The target is the UPF0235 protein J7484_14725 from Actinomycetes.

Target sequence: MPRYTVHAKPGSRRPGVEAGDDGTLTVRVAARAVDGAANEAVVAAVAEHFGVARSAVSIVRGRTARRKLVDVALPD

Starting minibinder: MSKRARRLIRFIKRRLKREAPRLSSKEVDKIVDKEVEKMAKMKSEEEAVKEFIEVLKKLGLSKAVLEAMRQLGRYLFRRIKASQ

Folding the sequences together gives this model.
Amino acid sequence: MPRYTVHAKPGSRRPGVEAGDDGTLTVRVAARAVDGAANEAVVAAVAEHFGVARSAVSIVRGRTARRKLVDVALPD
Amino acid sequence: MSKRARRLIRFIKRRLKREAPRLSSKEVDKIVDKEVEKMAKMKSEEEAVKEFIEVLKKLGLSKAVLEAMRQLGRYLFRRIKASQ
Repeated sequence: MPRYTVHAKPGSRRPGVEAGDDGTLTVRVAARAVDGAANEAVVAAVAEHFGVARSAVSIVRGRTARRKLVDVALPD
Repeated sequence: MSKRARRLIRFIKRRLKREAPRLSSKEVDKIVDKEVEKMAKMKSEEEAVKEFIEVLKKLGLSKAVLEAMRQLGRYLFRRIKASQ
């Protein structure tokens, strides 16, 4: 199960996911960094990015930080 | 080729069939299978993924889908190489 470093950018006017050359994901979400709202939006954005169910995406570290470790259950 | 790689290939094919409806299922299968064969013969992950994406750009996919395919292509290359 691949694990991605995610740099979350809450409060963005341009939501989206960008992949860096090293495989790090920059995840822009409209949700503000308030009590898990940004985390839910990050999970949803990453799930949409890979085309998987939200249940296949989990934040395993950094839930209160902008830099997060996120597991994605891709087929393997 | 490994079971893990085959599952990921099917996953990629399904996504491309949804995102490029102008192509038939057989056309998508042929393109992906050909690119998998190329990846198996390459040594550089960076070059393999670049070549994969250059082919996919020709299919009229959105920028967002192409970015997802870049990450999926990296994962696929690694799965292919792990089985050699």

Every structure and every change in binding described here is a computed prediction rather than a measurement.

Q: The first round puts tyrosine in place of Ala68, which sits in the binder's fourth helix and rests against the target's His49. Might this variant be expected to bind more poorly?

A: Yes, far poorer binding is expected, and the starting design remains the parent sequence. The variant cannot be placed reliably on the target. Most likely, a large aromatic ring has too little room beside His49.

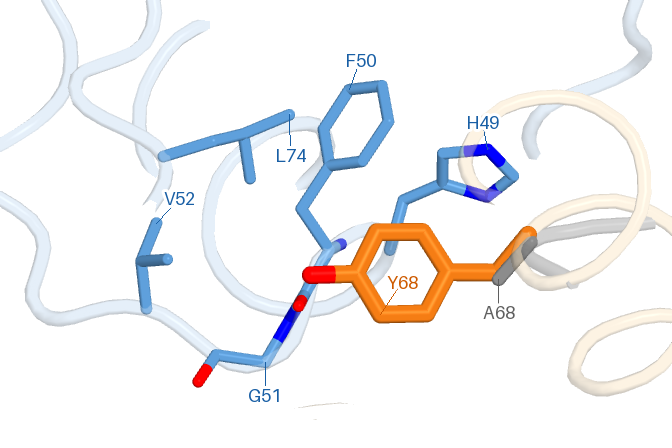
Tyrosine (orange) in place of binder Ala68 (gray), overlaid on the parent's pose, with target residues including His49 and Phe50 in blue. The close-ups each come from a single predicted structure, whose polar contacts are dashed; the text goes by what most predictions agree on, which may be fewer bonds.

Q: Phe11, in the binder's first helix, lies against the target's Val52 and Pro75. Would you keep or drop a variant with valine in its place?

A: Drop it; predicted binding suffers badly, and no convincing bound arrangement emerges. Valine is still hydrophobic, but it is probably too short to cover this nonpolar patch.

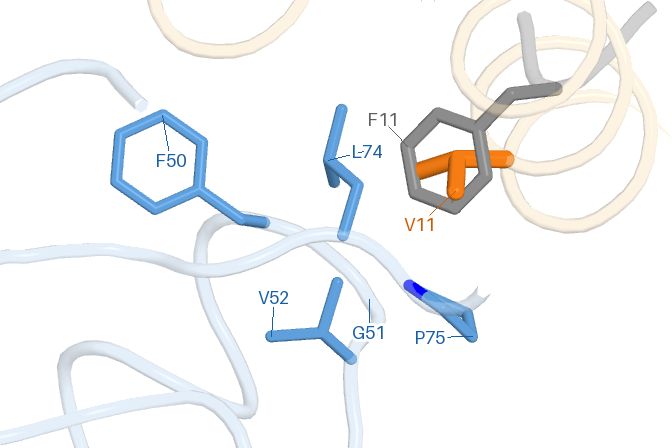
Valine in place of binder Phe11, near the target's Val52 and Pro75.

Q: Leu8, also in the binder's first helix, only grazes the target's Pro75. Is phenylalanine in place of Leu8 a favourable mutation?

A: Yes, it is predicted to be favourable, and it joins the parent sequence. Phe8 settles against the target's Leu74 and Pro75, suggesting that the ring fills hydrophobic space that leucine leaves open. Elsewhere, the binder's Gln71, Tyr75 and Arg79 gain hydrogen bonds to the target's His49, Tyr4 and Pro75 backbone, respectively. In exchange, binder Arg70 lets go of target Ala19, and Gln71 loses its bond to the backbone of target Gly23.

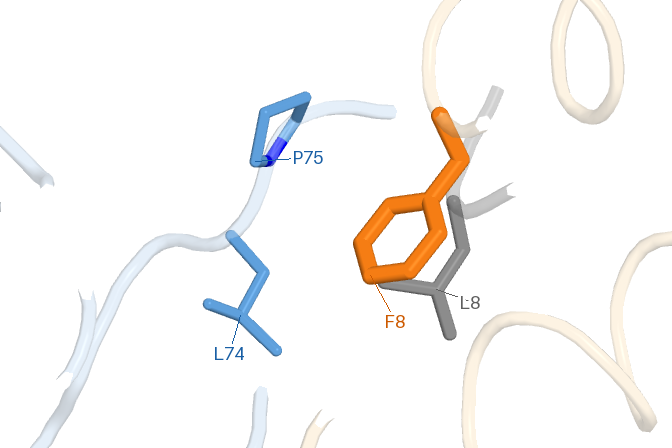
Phenylalanine in place of binder Leu8, with the target's Leu74 and Pro75.

Q: This round puts glycine in place of the binder's Ala68, which still leans on the target's His49. Does the variant show enhanced affinity over the parent sequence?

A: Yes, modelled affinity is enhanced, and the mutation is carried forward. Gly68 hardly meets His49, while the binder's Glu67 now nestles against that histidine and its Gln71 stops hydrogen-bonding to it. Glycine usually costs a helix some stability, but here it may let the surfaces sit closer, which also fits the result with tyrosine.

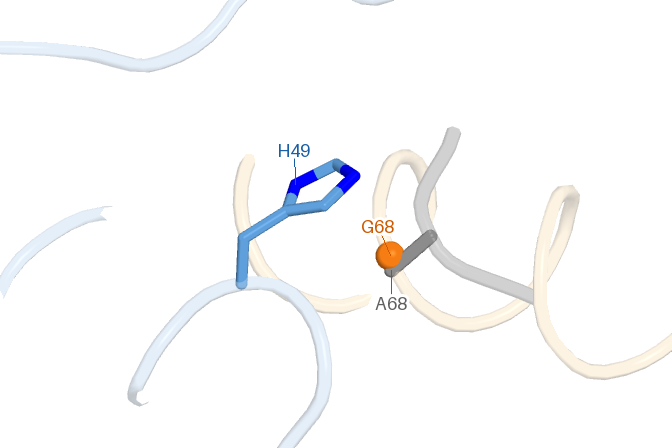
Glycine in place of binder Ala68, beside the target's His49.

Q: Arg79, in the binder's fourth helix, hydrogen-bonds to the backbone of target Pro75 and touches target Asp76. Should we expect poorer binding with leucine in place of Arg79?

A: No; it is predicted to bind better, so Leu79 enters the parent sequence. The leucine loses the hydrogen bond and merely brushes Asp76. However, the binder's Arg7 and Tyr75 now press against Asp76, and Tyr75 switches its hydrogen bond there from target Tyr4. Contacts lapse between binder Phe8 and target Pro75, and between binder Leu72 and target Phe50. The gain may come from giving neighbours better access to Asp76.

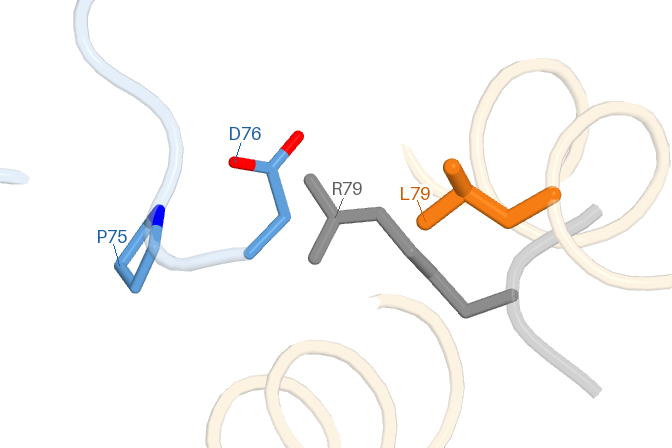
Leucine in place of binder Arg79, with the target's Pro75 and Asp76.

Q: Arg7, in the binder's first helix, lies along the target's Asp76 and hydrogen-bonds to its backbone. Would you keep or drop lysine in place of Arg7?

A: Either way; predicted binding hardly shifts, and the parent sequence keeps arginine. Lys7 touches the target's Pro75 and Asp76 without the hydrogen bond, and binder Leu72 picks up contact with target Leu74. That bond appears to be dispensable.

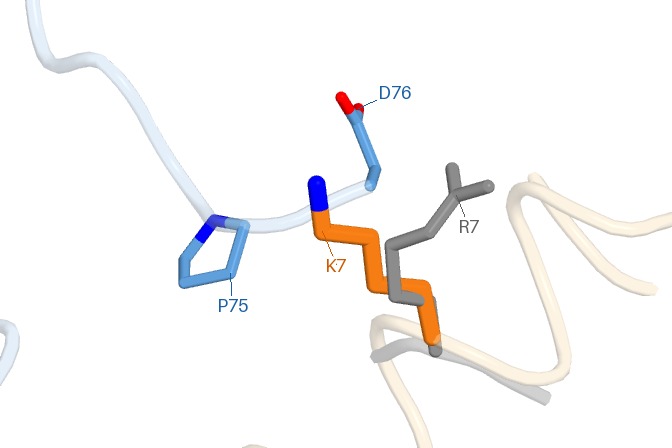
Lysine in place of binder Arg7, with the target's Pro75 and Asp76.

Q: Further along the binder's first helix, Arg18 makes only glancing contact with the target's Gly51. Could you say whether tyrosine in place of Arg18 is favourable?

A: It is predicted to be strongly unfavourable, so Arg18 stays. The variant yields no trustworthy model of the complex, and the arginine's faint contact does not explain so large a loss.

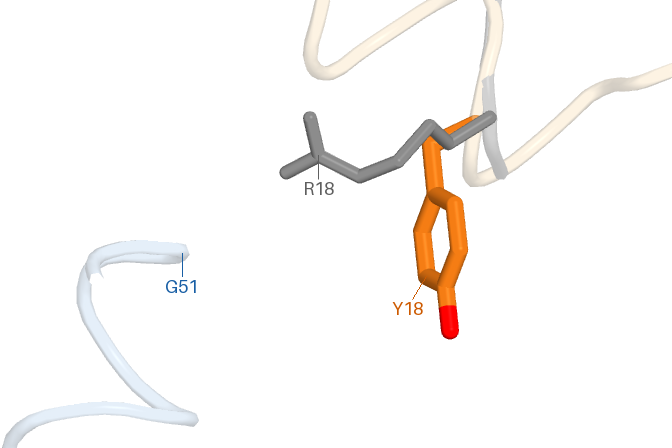
Tyrosine in place of binder Arg18, overlaid on the parent's pose near the target's Gly51.

Q: Arg15, in the binder's first helix, hydrogen-bonds to the target's backbone at Glu48 and His49 and rests on its Gly51. Does lysine in place of Arg15 enhance affinity?

A: No, computed affinity is greatly diminished, and the mutation is left behind. Where the variant would sit is uncertain. Lysine preserves the positive charge, so the loss probably reflects arginine's longer reach and its flat guanidinium group, which can donate hydrogen bonds to neighbouring backbone carbonyls at once.

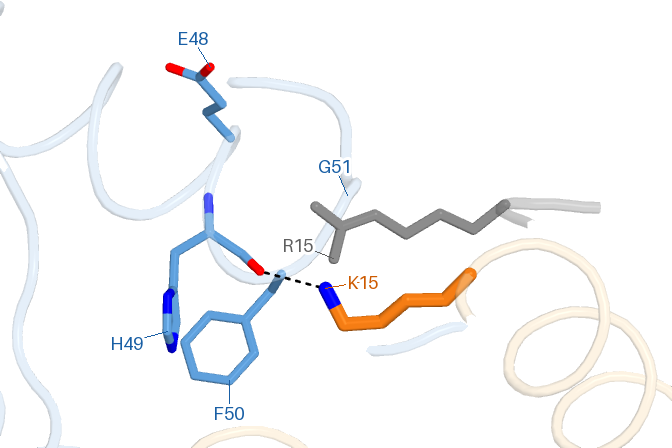
Lysine in place of binder Arg15, with the target's Glu48, His49, Phe50 and Gly51.

Q: Gln71, in the binder's fourth helix, touches the target's Ala19, His49 and Phe50. Might serine in place of Gln71 be expected to weaken binding?

A: No; the variant is predicted to bind far better and becomes the parent sequence. Ser71 stays against His49 and Phe50 and adds a hydrogen bond to His49. Binder Arg74 gains a bond to the backbone of target Asp21 and contact with target Gly23, while the binder's Arg15 and Glu67 no longer rest on Gly51 and His49, respectively. A plausible reading is that the short side chain offers His49 a polar partner without crowding the helix.

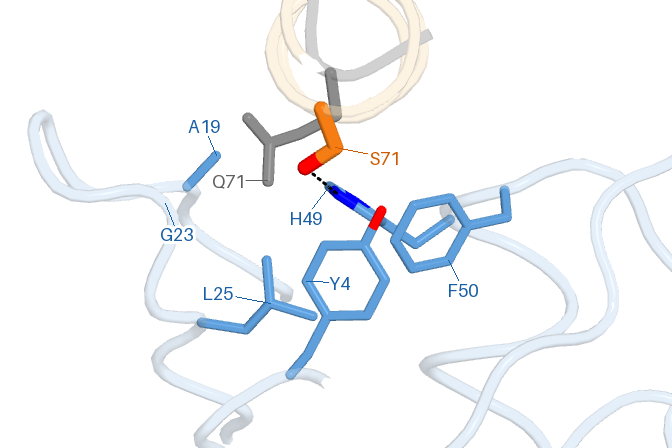
Serine in place of binder Gln71, among target residues including Ala19, His49 and Phe50.

Q: This round puts alanine in place of the binder's Phe11, whose ring covers the target's Val52 and Pro75. Would you keep it or drop it?

A: Drop it; modelled binding falls steeply, and the binder has no dependable placement. A methyl group presumably leaves even more of the patch uncovered than valine does.

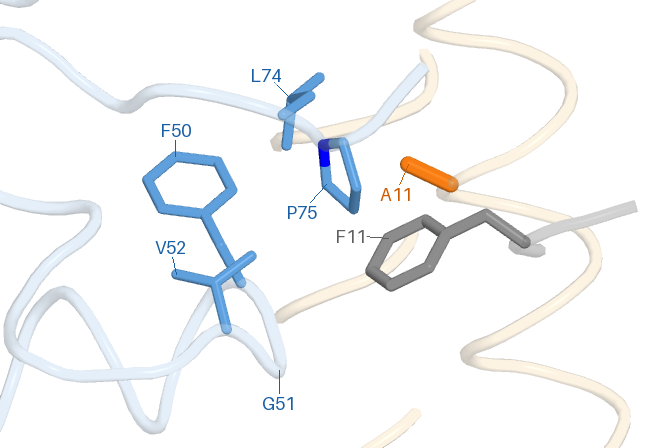
Alanine in place of binder Phe11, near the target's Val52 and Pro75.

Q: Glutamate in place of the binder's Arg7 reverses the charge of a residue that touches target Asp76 and bonds to its backbone. Is that a favourable change?

A: It is predicted to be neutral, and the parent sequence is unchanged. Glu7 still lies against Asp76, though the hydrogen bond is gone. Two nearby acids might be expected to repel, so this tolerance suggests that charge matters little here, perhaps because water screens it.

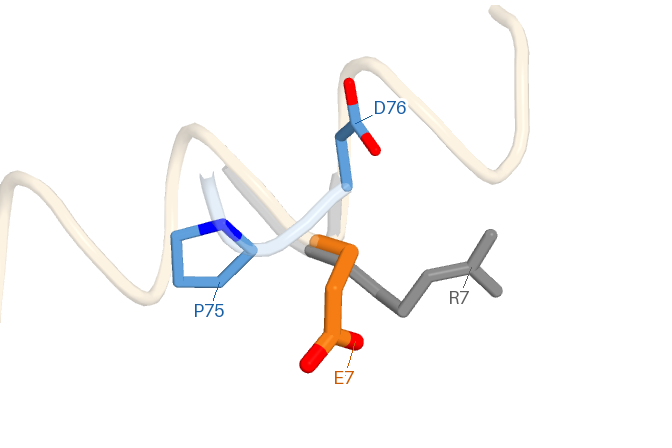
Glutamate in place of binder Arg7, with the target's Pro75 and Asp76.

Q: The binder's Arg15 still bonds to the target's backbone at Glu48 and His49. Does leucine in its place give enhanced affinity over the parent sequence?

A: No, predicted affinity is sharply diminished, so arginine remains. The variant finds no well-defined position on the target. Leucine's side chain cannot donate hydrogen bonds, which likely leaves that stretch of backbone without a partner.

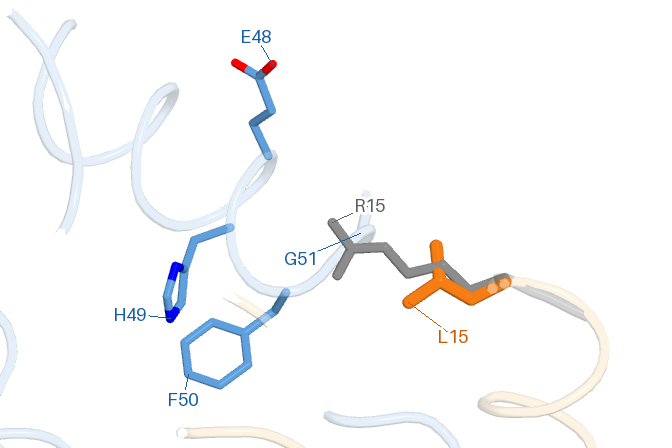
Leucine in place of binder Arg15, overlaid on the parent's pose near the target's Glu48 and His49.

Q: Next comes aspartate in place of Phe11, the binder residue lying on the target's Val52 and Pro75. Might this variant bind more poorly?

A: Yes, much poorer binding is expected, and the mutation is discarded. The modelled complex is too uncertain to read for contacts, but a short, charged side chain seems a poor match for a nonpolar surface.

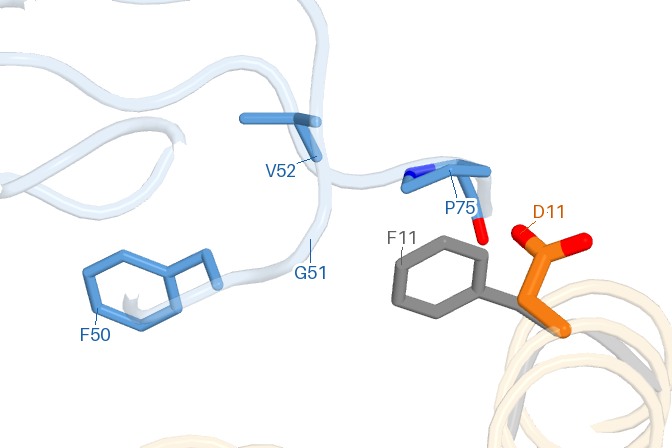
Aspartate in place of binder Phe11, overlaid on the parent's pose near the target's Val52 and Pro75.

Q: Would you keep or drop isoleucine in place of the binder's Arg7, which contacts target Asp76 and hydrogen-bonds to its backbone?

A: Either way; computed binding is about the same, and Arg7 stays. Ile7 sits against the target's Pro75 and Asp76 with no hydrogen bond. Positive, negative and hydrophobic side chains all fare alike here, so simple contact may be enough.

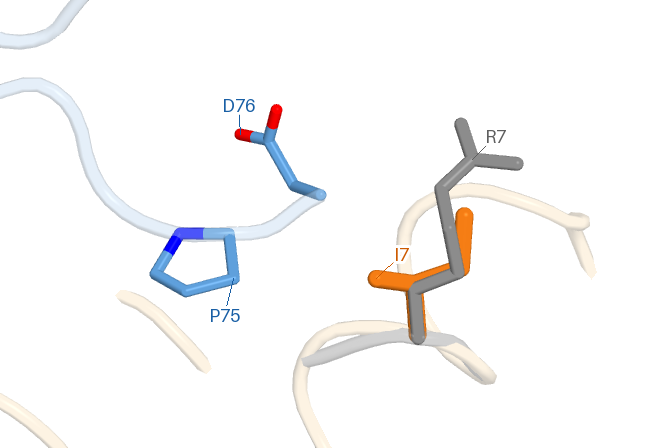
Isoleucine in place of binder Arg7, with the target's Pro75 and Asp76.

Q: Could you say whether proline in place of Phe11, where the binder's first helix meets the target's Val52 and Pro75, is favourable?

A: The prediction is highly unfavourable, and phenylalanine is retained. No credible binding arrangement appears. Proline can disrupt a helix, but given the other mutations here, losing the aromatic ring may be explanation enough.

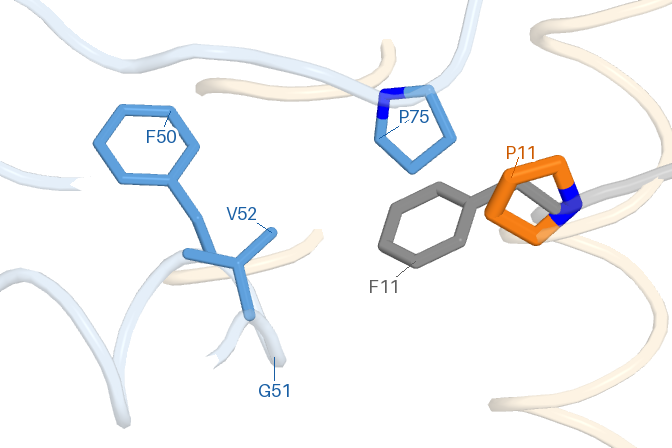
Proline in place of binder Phe11, overlaid on the parent's pose near the target's Val52 and Pro75.

Q: Arg4, early in the binder's first helix, touches the target's Asp76 and forms a salt bridge with it. Does lysine in place of Arg4 enhance affinity?

A: No, predicted affinity is comparable, so the parent sequence stands. Lys4 keeps the contact with Asp76 but loses the salt bridge, which suggests that the bridge contributes little.

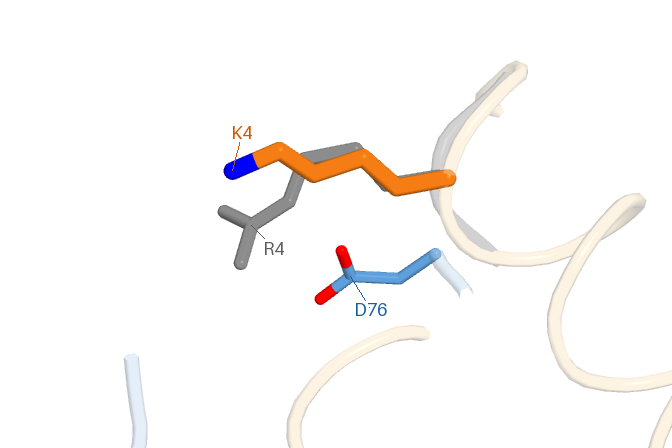
Lysine in place of binder Arg4, beside the target's Asp76.

Q: Would you expect poorer binding with glutamine in place of Arg15, the binder's hydrogen-bond donor to the backbone of target Glu48 and His49?

A: Yes, far poorer binding is predicted, and Arg15 is kept. The variant's position on the target is unresolved. Glutamine can donate hydrogen bonds, but it is shorter and uncharged, and it probably cannot reproduce arginine's geometry.

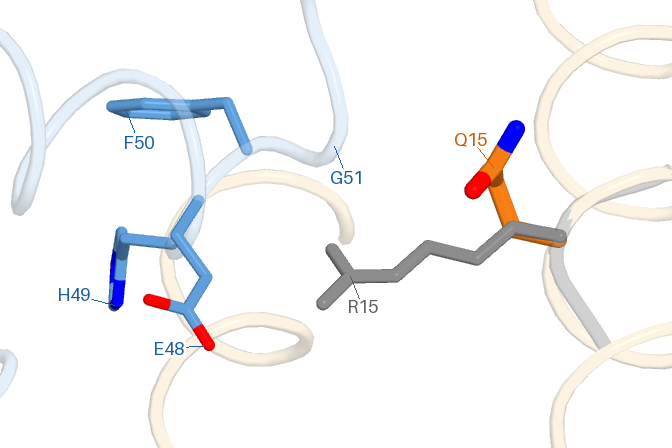
Glutamine in place of binder Arg15, overlaid on the parent's pose near the target's Glu48 and His49.

The best design overall carries phenylalanine in place of Leu8, glycine in place of Ala68, serine in place of Gln71 and leucine in place of Arg79. It is predicted to bind far better than the starting design, and its interface is modelled with confidence.

Final sequence: MSKRARRFIRFIKRRLKREAPRLSSKEVDKIVDKEVEKMAKMKSEEEAVKEFIEVLKKLGLSKAVLEGMRSLGRYLFRLIKASQ

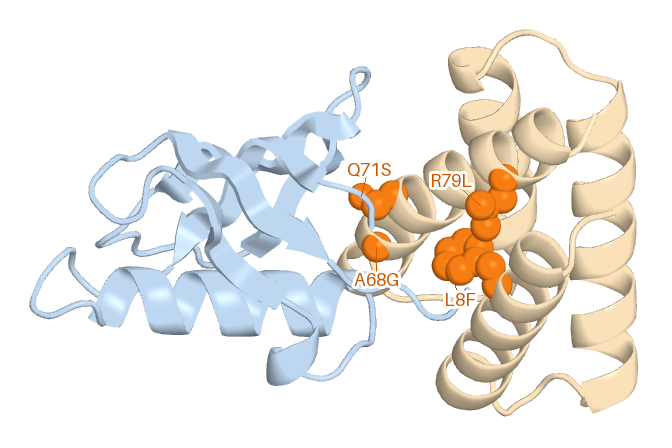
The whole final complex, with the target in pale blue, the binder in pale orange and the side chains that differ from the start as orange spheres.

For this target, the predictions favour a first helix with phenylalanines at binder positions 8 and 11, covering the nonpolar surface of the target's Val52, Leu74 and Pro75. They also favour arginine at position 15, bonding to the target's backbone at Glu48 and His49.

On the binder's fourth helix, they favour small residues facing target His49: glycine at 68 and a hydrogen-bonding serine at 71. Leucine is preferred to arginine at 79, probably through its effect on neighbours. The binder's Arg70 and Arg74 engage the target from Ala19 to Asp21, its Leu72 meets target Phe50, and its Tyr75 reaches the target's Pro2, Leu74 and Asp76, though no round tests these positions. Near target Asp76 there is some freedom, since binder position 7 accepts varied chemistry and position 4 accepts lysine.

What the predictions advise against in the binder is shrinking Phe11, putting a bulky ring at 68, trading Arg18 for tyrosine, or replacing Arg15, even with something as similar as lysine.